A phenylalanine in a surface loop marks this site on a toxin from Cyclobacteriaceae. Glutamates lie near it along the loop, and beside them run strands bearing mostly hydrophobic side chains and an arginine. The binder is a helical miniprotein of 79 residues.

Target sequence: MGDYKLSNAAKRDLSSIYEFGIETFGIHQARIYLNKLHKAFLILAENRELGHDVSEFAEGLRRYIFDSHAIFYLPIDSGVFIVRVLGQQMDYKKHIK

Starting binder: SISKEEIKKLREEQEKEMDEVRELAKKGDLKKKKELLDKLSKKYNDFVKENPEAIKNNPELRDVAEEFLADIIAARAAQ

Predicted starting complex, target first:
């Protein structure tokens, strides 16, 4: 059984996501989305290798895309340490690379 | 053990370094921005590797290290 911990920065990220959700979709939908993020963190805590390696950012750092956010986390003995939850800017139809 | 004054100095240094990253981004100098971020990532990795017990046992120092990593992530992801 894995667990997750949030950095102070990740806590601030989640607060911003919640506030944006309330303003845009209403409090009911904002709460649903935060619950989905919580479940995603638990899945990562049980399957720490699911994310992509982004060790160029910092040794051991991984990135997992969940819906419109990127979850940046470090594997730890008890599960995962969530460092940031950042909004994805995606122009899917215009993404040229 | 690390003093409160040393921790304050680390925070101030970190703030100046991230200001420099932001200035390079503002100028559009992506090559120098990447070079600086690579150095800061190494600095973070070295700090954590060299100070595991201090970070474990000092919440204020742990906060400094975590905020540094968080800033590096945001700067790299902003591209």

Every structure here is computed, and every effect comes from rating a predicted interface, so nothing has been measured.

The binder's second helix meets the target's loop, which includes that phenylalanine, Phe57. Binder Ser41 and Asn45 hydrogen bond to the loop's backbone, while Tyr44 rests against target Ala58. The fourth helix lies over the strands, setting Glu66, Leu69, Ala70 and Ile73 against target Phe81, Val83, Arg84 and their neighbours. From this helix, Glu67 also forms a salt bridge with target Arg12, and Arg76 reaches the loop.

Each design makes one or more swaps in the template, meaning the best binder so far, and is compared with it. Swapped residues are always the binder's.

## Design 1: position 73

With Ile73 to Val, predicted binding improves relative to the starting template. Isoleucine, in the fourth helix, touches target Phe57, Leu61, Phe72, Val83 and Arg84. Valine, shorter by a carbon, keeps both aromatic rings and Arg84 but lets go of Leu61 and Val83. Lost contacts hardly explain a gain, though the smaller side chain may let the helix settle more comfortably. Val73 joins the template.

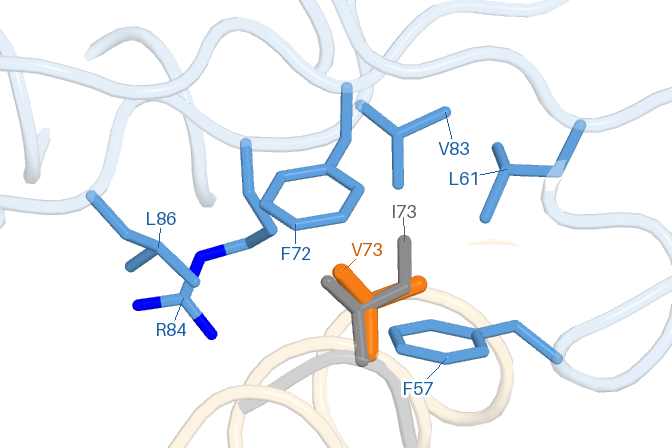
Ile73 to Val among target Phe57, Leu61, Phe72, Val83 and Arg84, with the old side chain gray, the new one orange and the target's residues blue. Dashes in these pictures mark polar contacts in a single prediction; a bond that most other predictions lack is treated as absent in the text.

## Design 2: positions 41, 66 and 70

Relative to the template, Ser41 to Arg, Glu66 to Phe and Ala70 to Lys are predicted to bind far worse. The binder can no longer be placed reliably. In the template, Ser41 bonds to the backbone of target Phe57, Glu66 leans on Phe81, and Ala70 sits against Arg84, bonding to it through its backbone. All the replacements are bulkier, and lysine brings positive charge toward an arginine, but the blame cannot be divided.

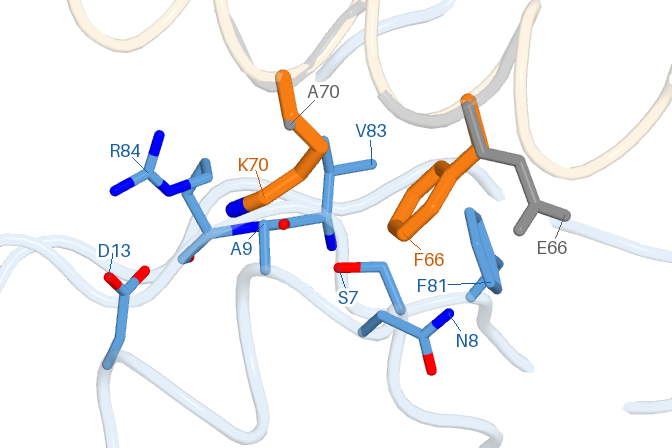
Glu66 to Phe and Ala70 to Lys on the template's pose, near target Phe81, Val83 and Arg84.

## Design 3: positions 45, 76 and 77

This design combines Asn45 to Lys, Arg76 to Ala and Ala77 to Leu, and the computed verdict is strongly destabilizing for binding. Originally Asn45 and Arg76 bond to the backbone of target Glu59 and Glu56, and Ala77 touches Phe72. Now the binder docks differently, with Lys45 against target Ile22, Leu77 against His38 and Ala76 grazing Leu34. Losing anchors on the loop may be what lets it wander.

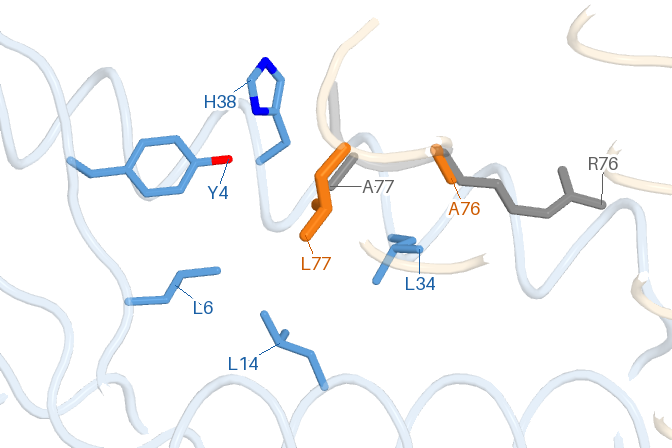
Arg76 to Ala and Ala77 to Leu, with the old binder laid onto the new pose, near target Leu34 and His38.

## Design 4: position 14

Gln14 to Ile makes essentially no difference to predicted binding. This first-helix position has no lasting contact with the target, whether polar or hydrophobic, so the template keeps glutamine.

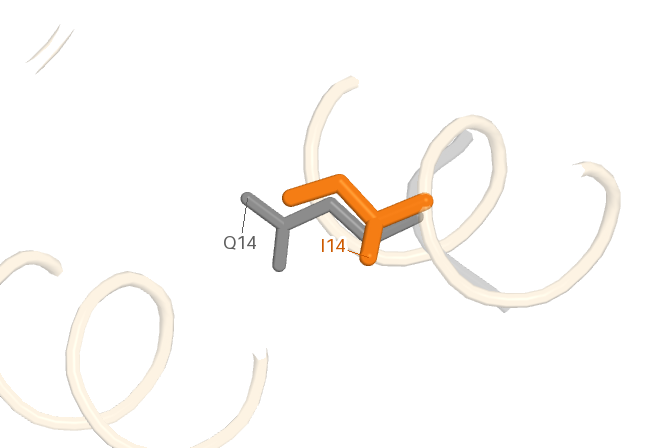
Gln14 to Ile, with no target residue close enough to draw.

## Design 5: position 69

With Leu69 to Glu, predicted binding is greatly weakened. Leucine rests on target Val83 in the hydrophobic strand surface, whereas the glutamate design finds no dependable pose. Burying a carboxylate is costly, although the loss of leucine's shape could matter as much as the charge.

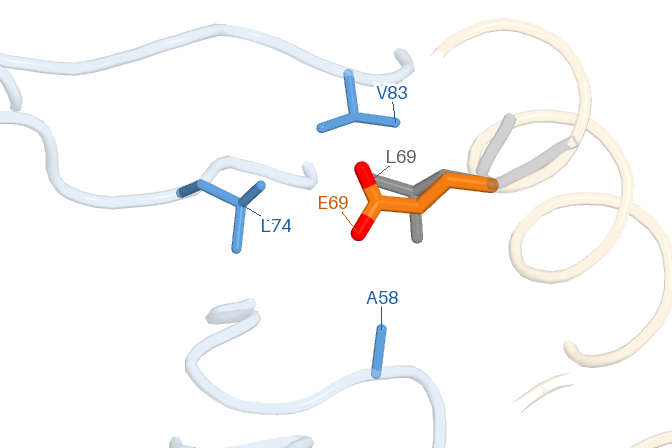
Leu69 to Glu on the template's pose, near target Ala58, Leu74 and Val83.

## Design 6: positions 45, 66 and 69

Against the template, Asn45 to Gln, Glu66 to His and Leu69 to Phe are expected to bind far worse. The model cannot settle on a complex. Glutamine lengthens the amide that bonds to target Glu59, while rings replace the side chains meeting Phe81 and Val83. Any of these could spoil the fit.

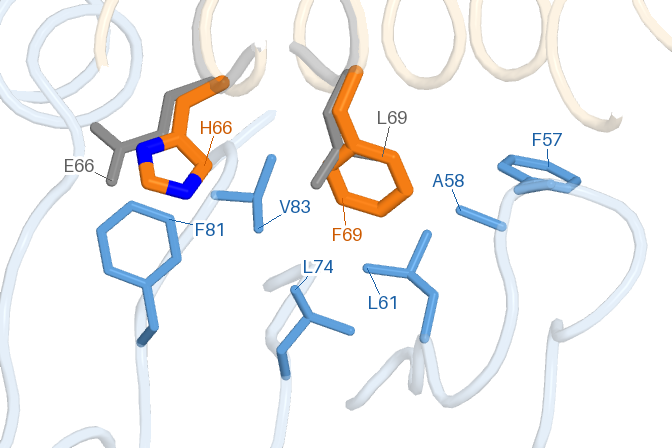
Glu66 to His and Leu69 to Phe on the template's pose, near target Leu74, Phe81 and Val83.

## Design 7: position 69

Here the swap is Leu69 to Phe alone, and it is computed to be strongly destabilizing for binding. Leucine's contact with target Val83 gives way to an uncertain pose, so this swap would suffice to explain the previous result. Hydrophobicity is evidently not enough, and a rigid ring may not fit the space.

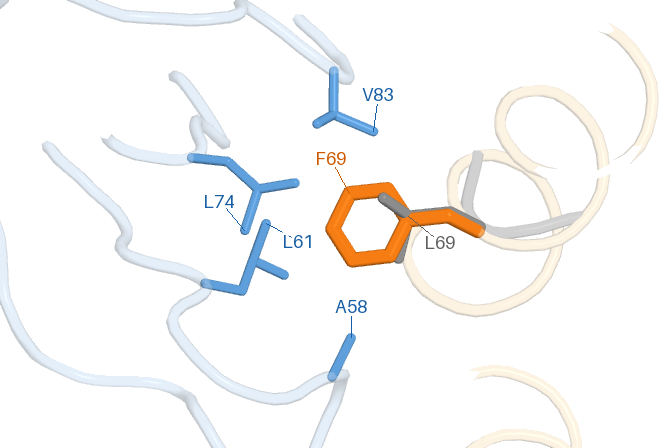
Leu69 to Phe on the template's pose, near target Ala58, Leu61, Leu74 and Val83.

## Design 8: position 41

Ser41 to Asp severely impairs predicted binding, leaving the binder without a reliable placement. Serine's small hydroxyl bonds to the backbone of target Phe57. Aspartate normally cannot donate a hydrogen bond, and it brings negative charge toward a loop that already carries Glu56 and Glu59. Either could explain the loss.

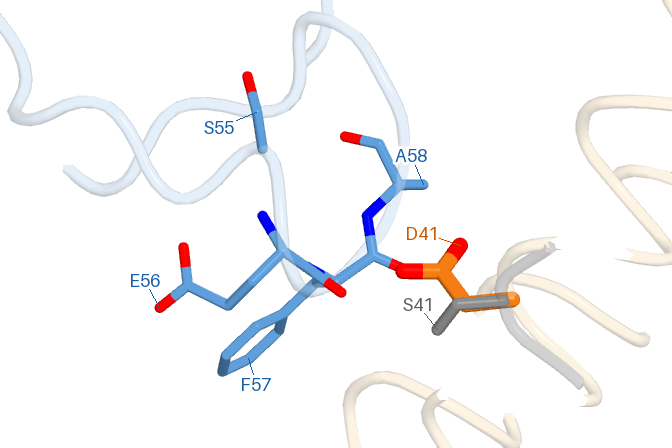
Ser41 to Asp on the template's pose, beside target Glu56, Phe57 and Ala58.

## Design 9: positions 66, 76 and 77

With Glu66 to Ile, Arg76 to Ser and Ala77 to Val, predicted binding falls far below the template's. Ile66 keeps target Phe81 and adds Ser7, while Val77 keeps Phe72 and adds Leu86. Ser76 still touches Phe57 but lacks arginine's bond to the Glu56 backbone. Elsewhere, binder Glu67 loses its salt bridge to target Arg12, and binder Val73 leaves Phe57. The added contacts apparently cannot repay these losses.

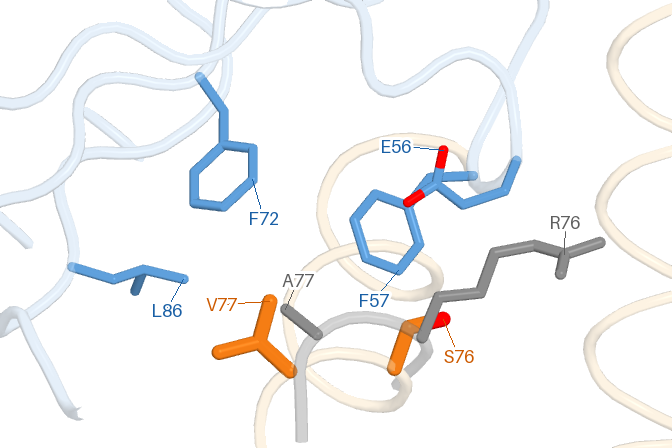
Arg76 to Ser and Ala77 to Val, near target Glu56, Phe57, Phe72 and Leu86.

## Design 10: position 66

Relative to the template, Glu66 to Gln is predicted to bind about the same. Both side chains lie against target Phe81 and have nearly the same shape, suggesting that this contact does not need the charge. Glu66 stays.

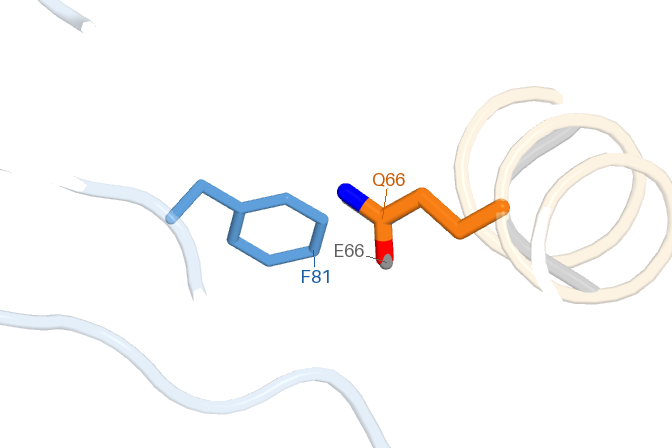
Glu66 to Gln beside target Phe81.

## Design 11: position 69

For Leu69 to Met, the computed verdict is strongly destabilizing for binding. Methionine is often a mild substitute for leucine, yet the pose that held this position against target Val83 becomes uncertain. With glutamate and phenylalanine also faring badly, the site seems to need leucine's particular branched shape.

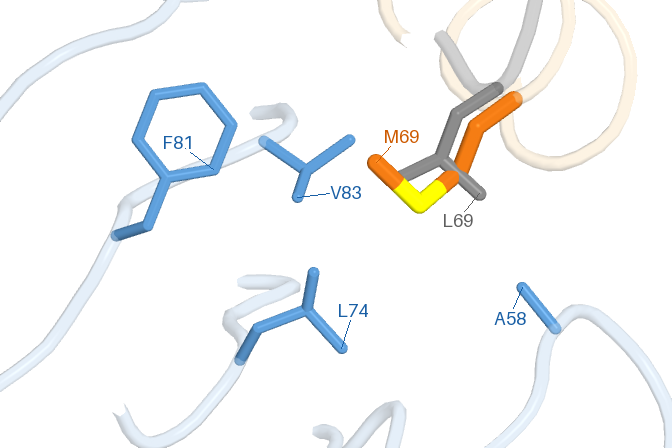
Leu69 to Met near target Ala58, Leu74, Phe81 and Val83.

## Design 12: position 76

Arg76 to Tyr impairs predicted binding. Tyrosine preserves the contact with target Phe57 but not the hydrogen bond to the Glu56 backbone, and binder Val73 trades Phe57 for Leu61. Arginine probably suits this spot because its long stem can lie along the ring while its charged tip bonds to the acidic loop.

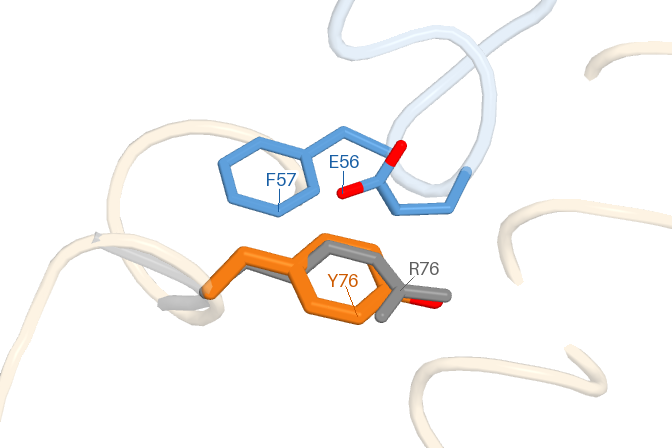
Arg76 to Tyr beside target Glu56 and Phe57.

## Design 13: positions 30, 49 and 55

With Leu30 to Lys, Lys49 to Arg and Ile55 to Leu, predicted binding is weakened. These positions, in the second and third helices, have no persistent contact with the target before or after, so the contacts offer no explanation.

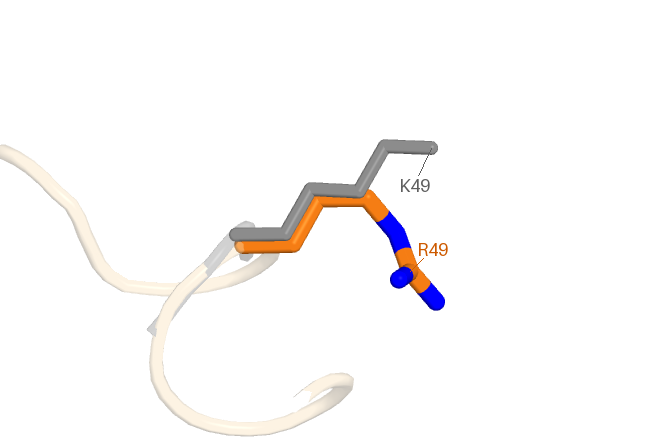
Lys49 to Arg, with no target residue near enough to show.

## Design 14: positions 63, 69 and 74

Compared with the template, Asp63 to Ser, Leu69 to Ala and Ala74 to Asn are expected to bind far worse. No trustworthy pose emerges. Asp63 only brushes target Asn8, as Ala74 does Arg84 and Leu86. Removing most of the leucine that covers target Val83 is the likeliest cause, though it is not tested alone.

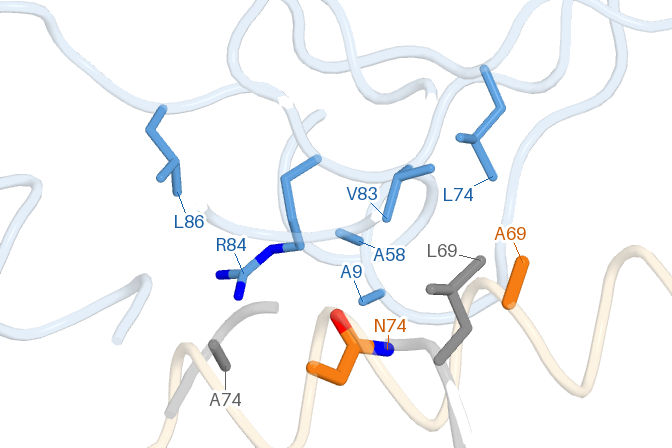
Leu69 to Ala and Ala74 to Asn, near target Val83, Arg84 and Leu86.

## Design 15: positions 41, 69 and 76

Taken together, Ser41 to Thr, Leu69 to Val and Arg76 to Leu are computed to be strongly destabilizing for binding, and the placement is unresolved. Threonine adds a methyl beside the hydroxyl that bonds to target Phe57, valine has less reach toward Val83, and leucine's side chain cannot bond to Glu56. Each alters an existing contact, so none can be singled out.

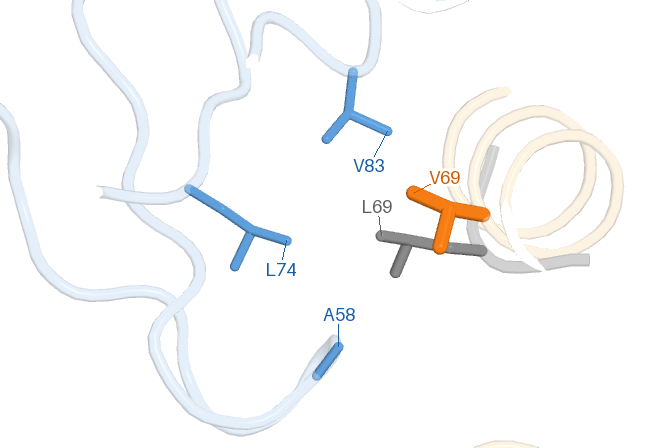
Leu69 to Val on the template's pose, near target Ala58, Leu74 and Val83.

## Design 16: positions 67, 69 and 76

Glu67 to Gln, Leu69 to Phe and Arg76 to Tyr severely impair predicted binding, with no convincing complex. Glutamine lacks the charge for the salt bridge to target Arg12. However, the other swaps, facing target Val83 and Phe57, are each unfavorable alone, so this design cannot tell us what that bridge is worth.

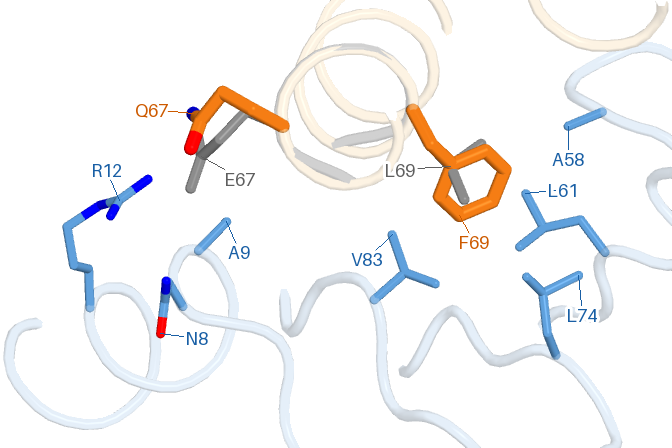
Glu67 to Gln and Leu69 to Phe on the template's pose, near target Arg12, Leu74 and Val83.

## Design 17: positions 26, 49 and 73

With Lys26 to Arg, Lys49 to Arg and Val73 to Ile, predicted binding is weakened. Neither arginine engages the target steadily, nor did the lysines. Ile73 regains target Leu61 and Val83, and the result agrees with the earlier preference for valine, although the arginines may contribute.

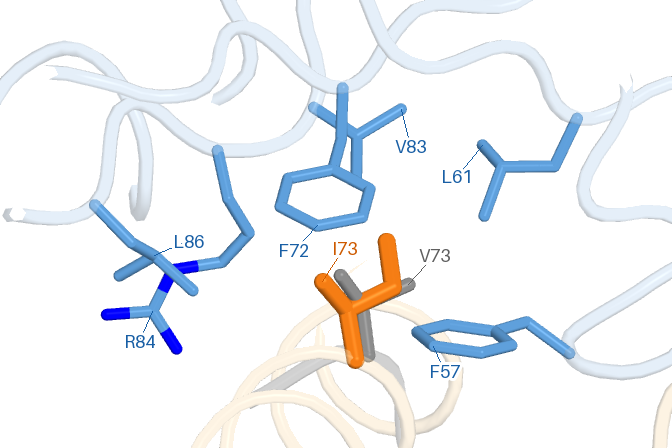
Val73 to Ile among target Phe57, Leu61, Phe72, Val83 and Arg84.

## Design 18: positions 66, 71 and 76

Relative to the template, Glu66 to Lys, Asp71 to Ile and Arg76 to Ser are predicted to bind far worse. The model is unsure where the binder belongs. The swaps reverse the charge beside target Phe81, remove an acid that skims Arg84, and take away the arginine that bonds to Glu56. Their separate effects are unknown.

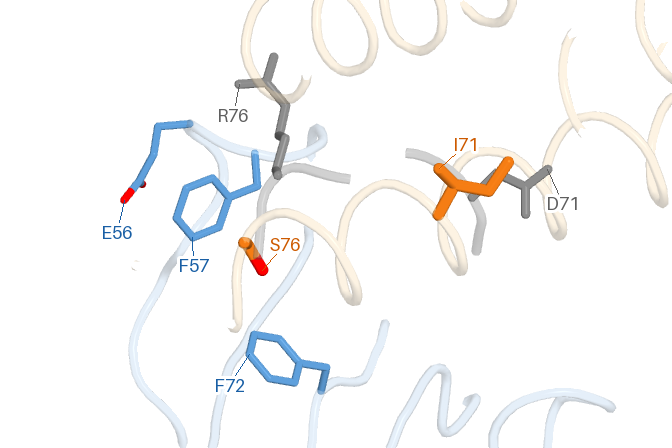
Asp71 to Ile and Arg76 to Ser on the template's pose, with target Glu56, Phe57 and Phe72.

## Design 19: positions 30, 33 and 56

This design makes Leu30 to Lys, Lys33 to Leu and Lys56 to Glu, and the computed verdict is stabilizing for binding. None of these second- and third-helix positions holds a steady contact with the target, before or after. The gain may come through the binder's own fold or overall charge, but the contacts do not show how. Lys30 also appears in the less favorable design 13, so the credit belongs to the set, which joins the template.

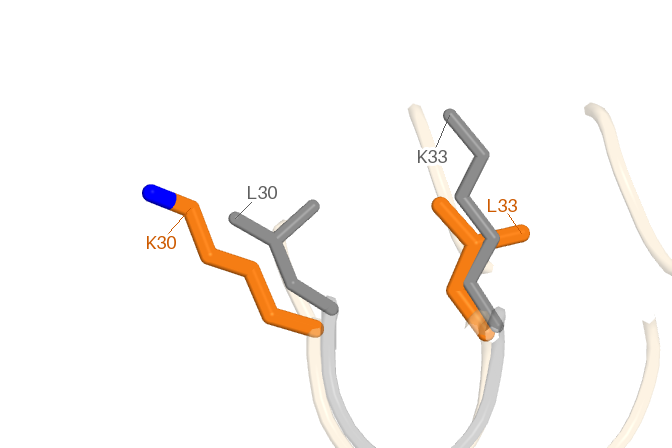
Leu30 to Lys and Lys33 to Leu, with no target residue within drawing range.

## What the target asks of a binder

Design 19 is the best overall, carrying Ile73 to Val, Leu30 to Lys, Lys33 to Leu and Lys56 to Glu. Its modelled interface is confident, and it is predicted to bind far better than the starting binder.

Final binder: SISKEEIKKLREEQEKEMDEVRELAKKGDKKKLKELLDKLSKKYNDFVKENPEAIENNPELRDVAEEFLADIVAARAAQ

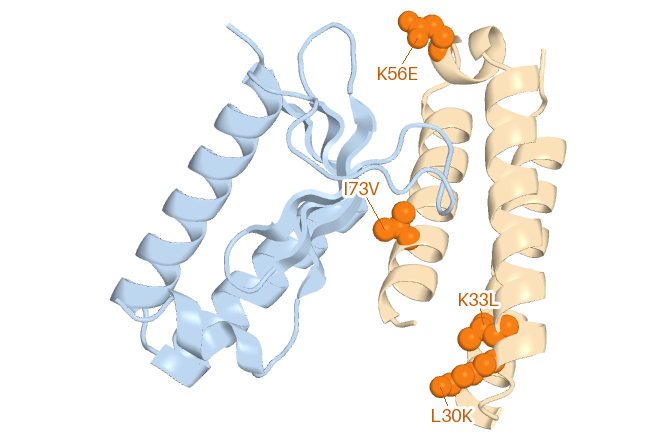
The final complex, with the target pale blue, the binder pale orange and the side chains that differ from the start as orange spheres.

Along the target's loop, the predictions favor side chains that hydrogen bond to the backbone: binder Ser41 to Phe57, Asn45 to Glu59 and Arg76 to Glu56, with Tyr44 resting on Ala58. They argue against aspartate at 41 and tyrosine at 76. The evidence for Asn45 comes only from combined swaps.

Over the strands, they favor a precise hydrophobic fit. Binder position 69 needs leucine against target Val83, and even methionine is a poor substitute. Position 73 prefers valine to isoleucine, against target Phe57, Phe72 and Arg84. Alanines at 70 and 77 lie close to target Arg84 and Phe72, and larger residues there appear only in unfavorable combinations.

Nearby, binder position 66 accepts glutamate or glutamine against target Phe81, and Glu67 pairs with target Arg12, though that bridge is never tested alone. Overall, the predictions favor keeping the loop hydrogen bonds and Leu69 intact, and avoiding extra bulk or buried charge where the fourth helix meets the strands.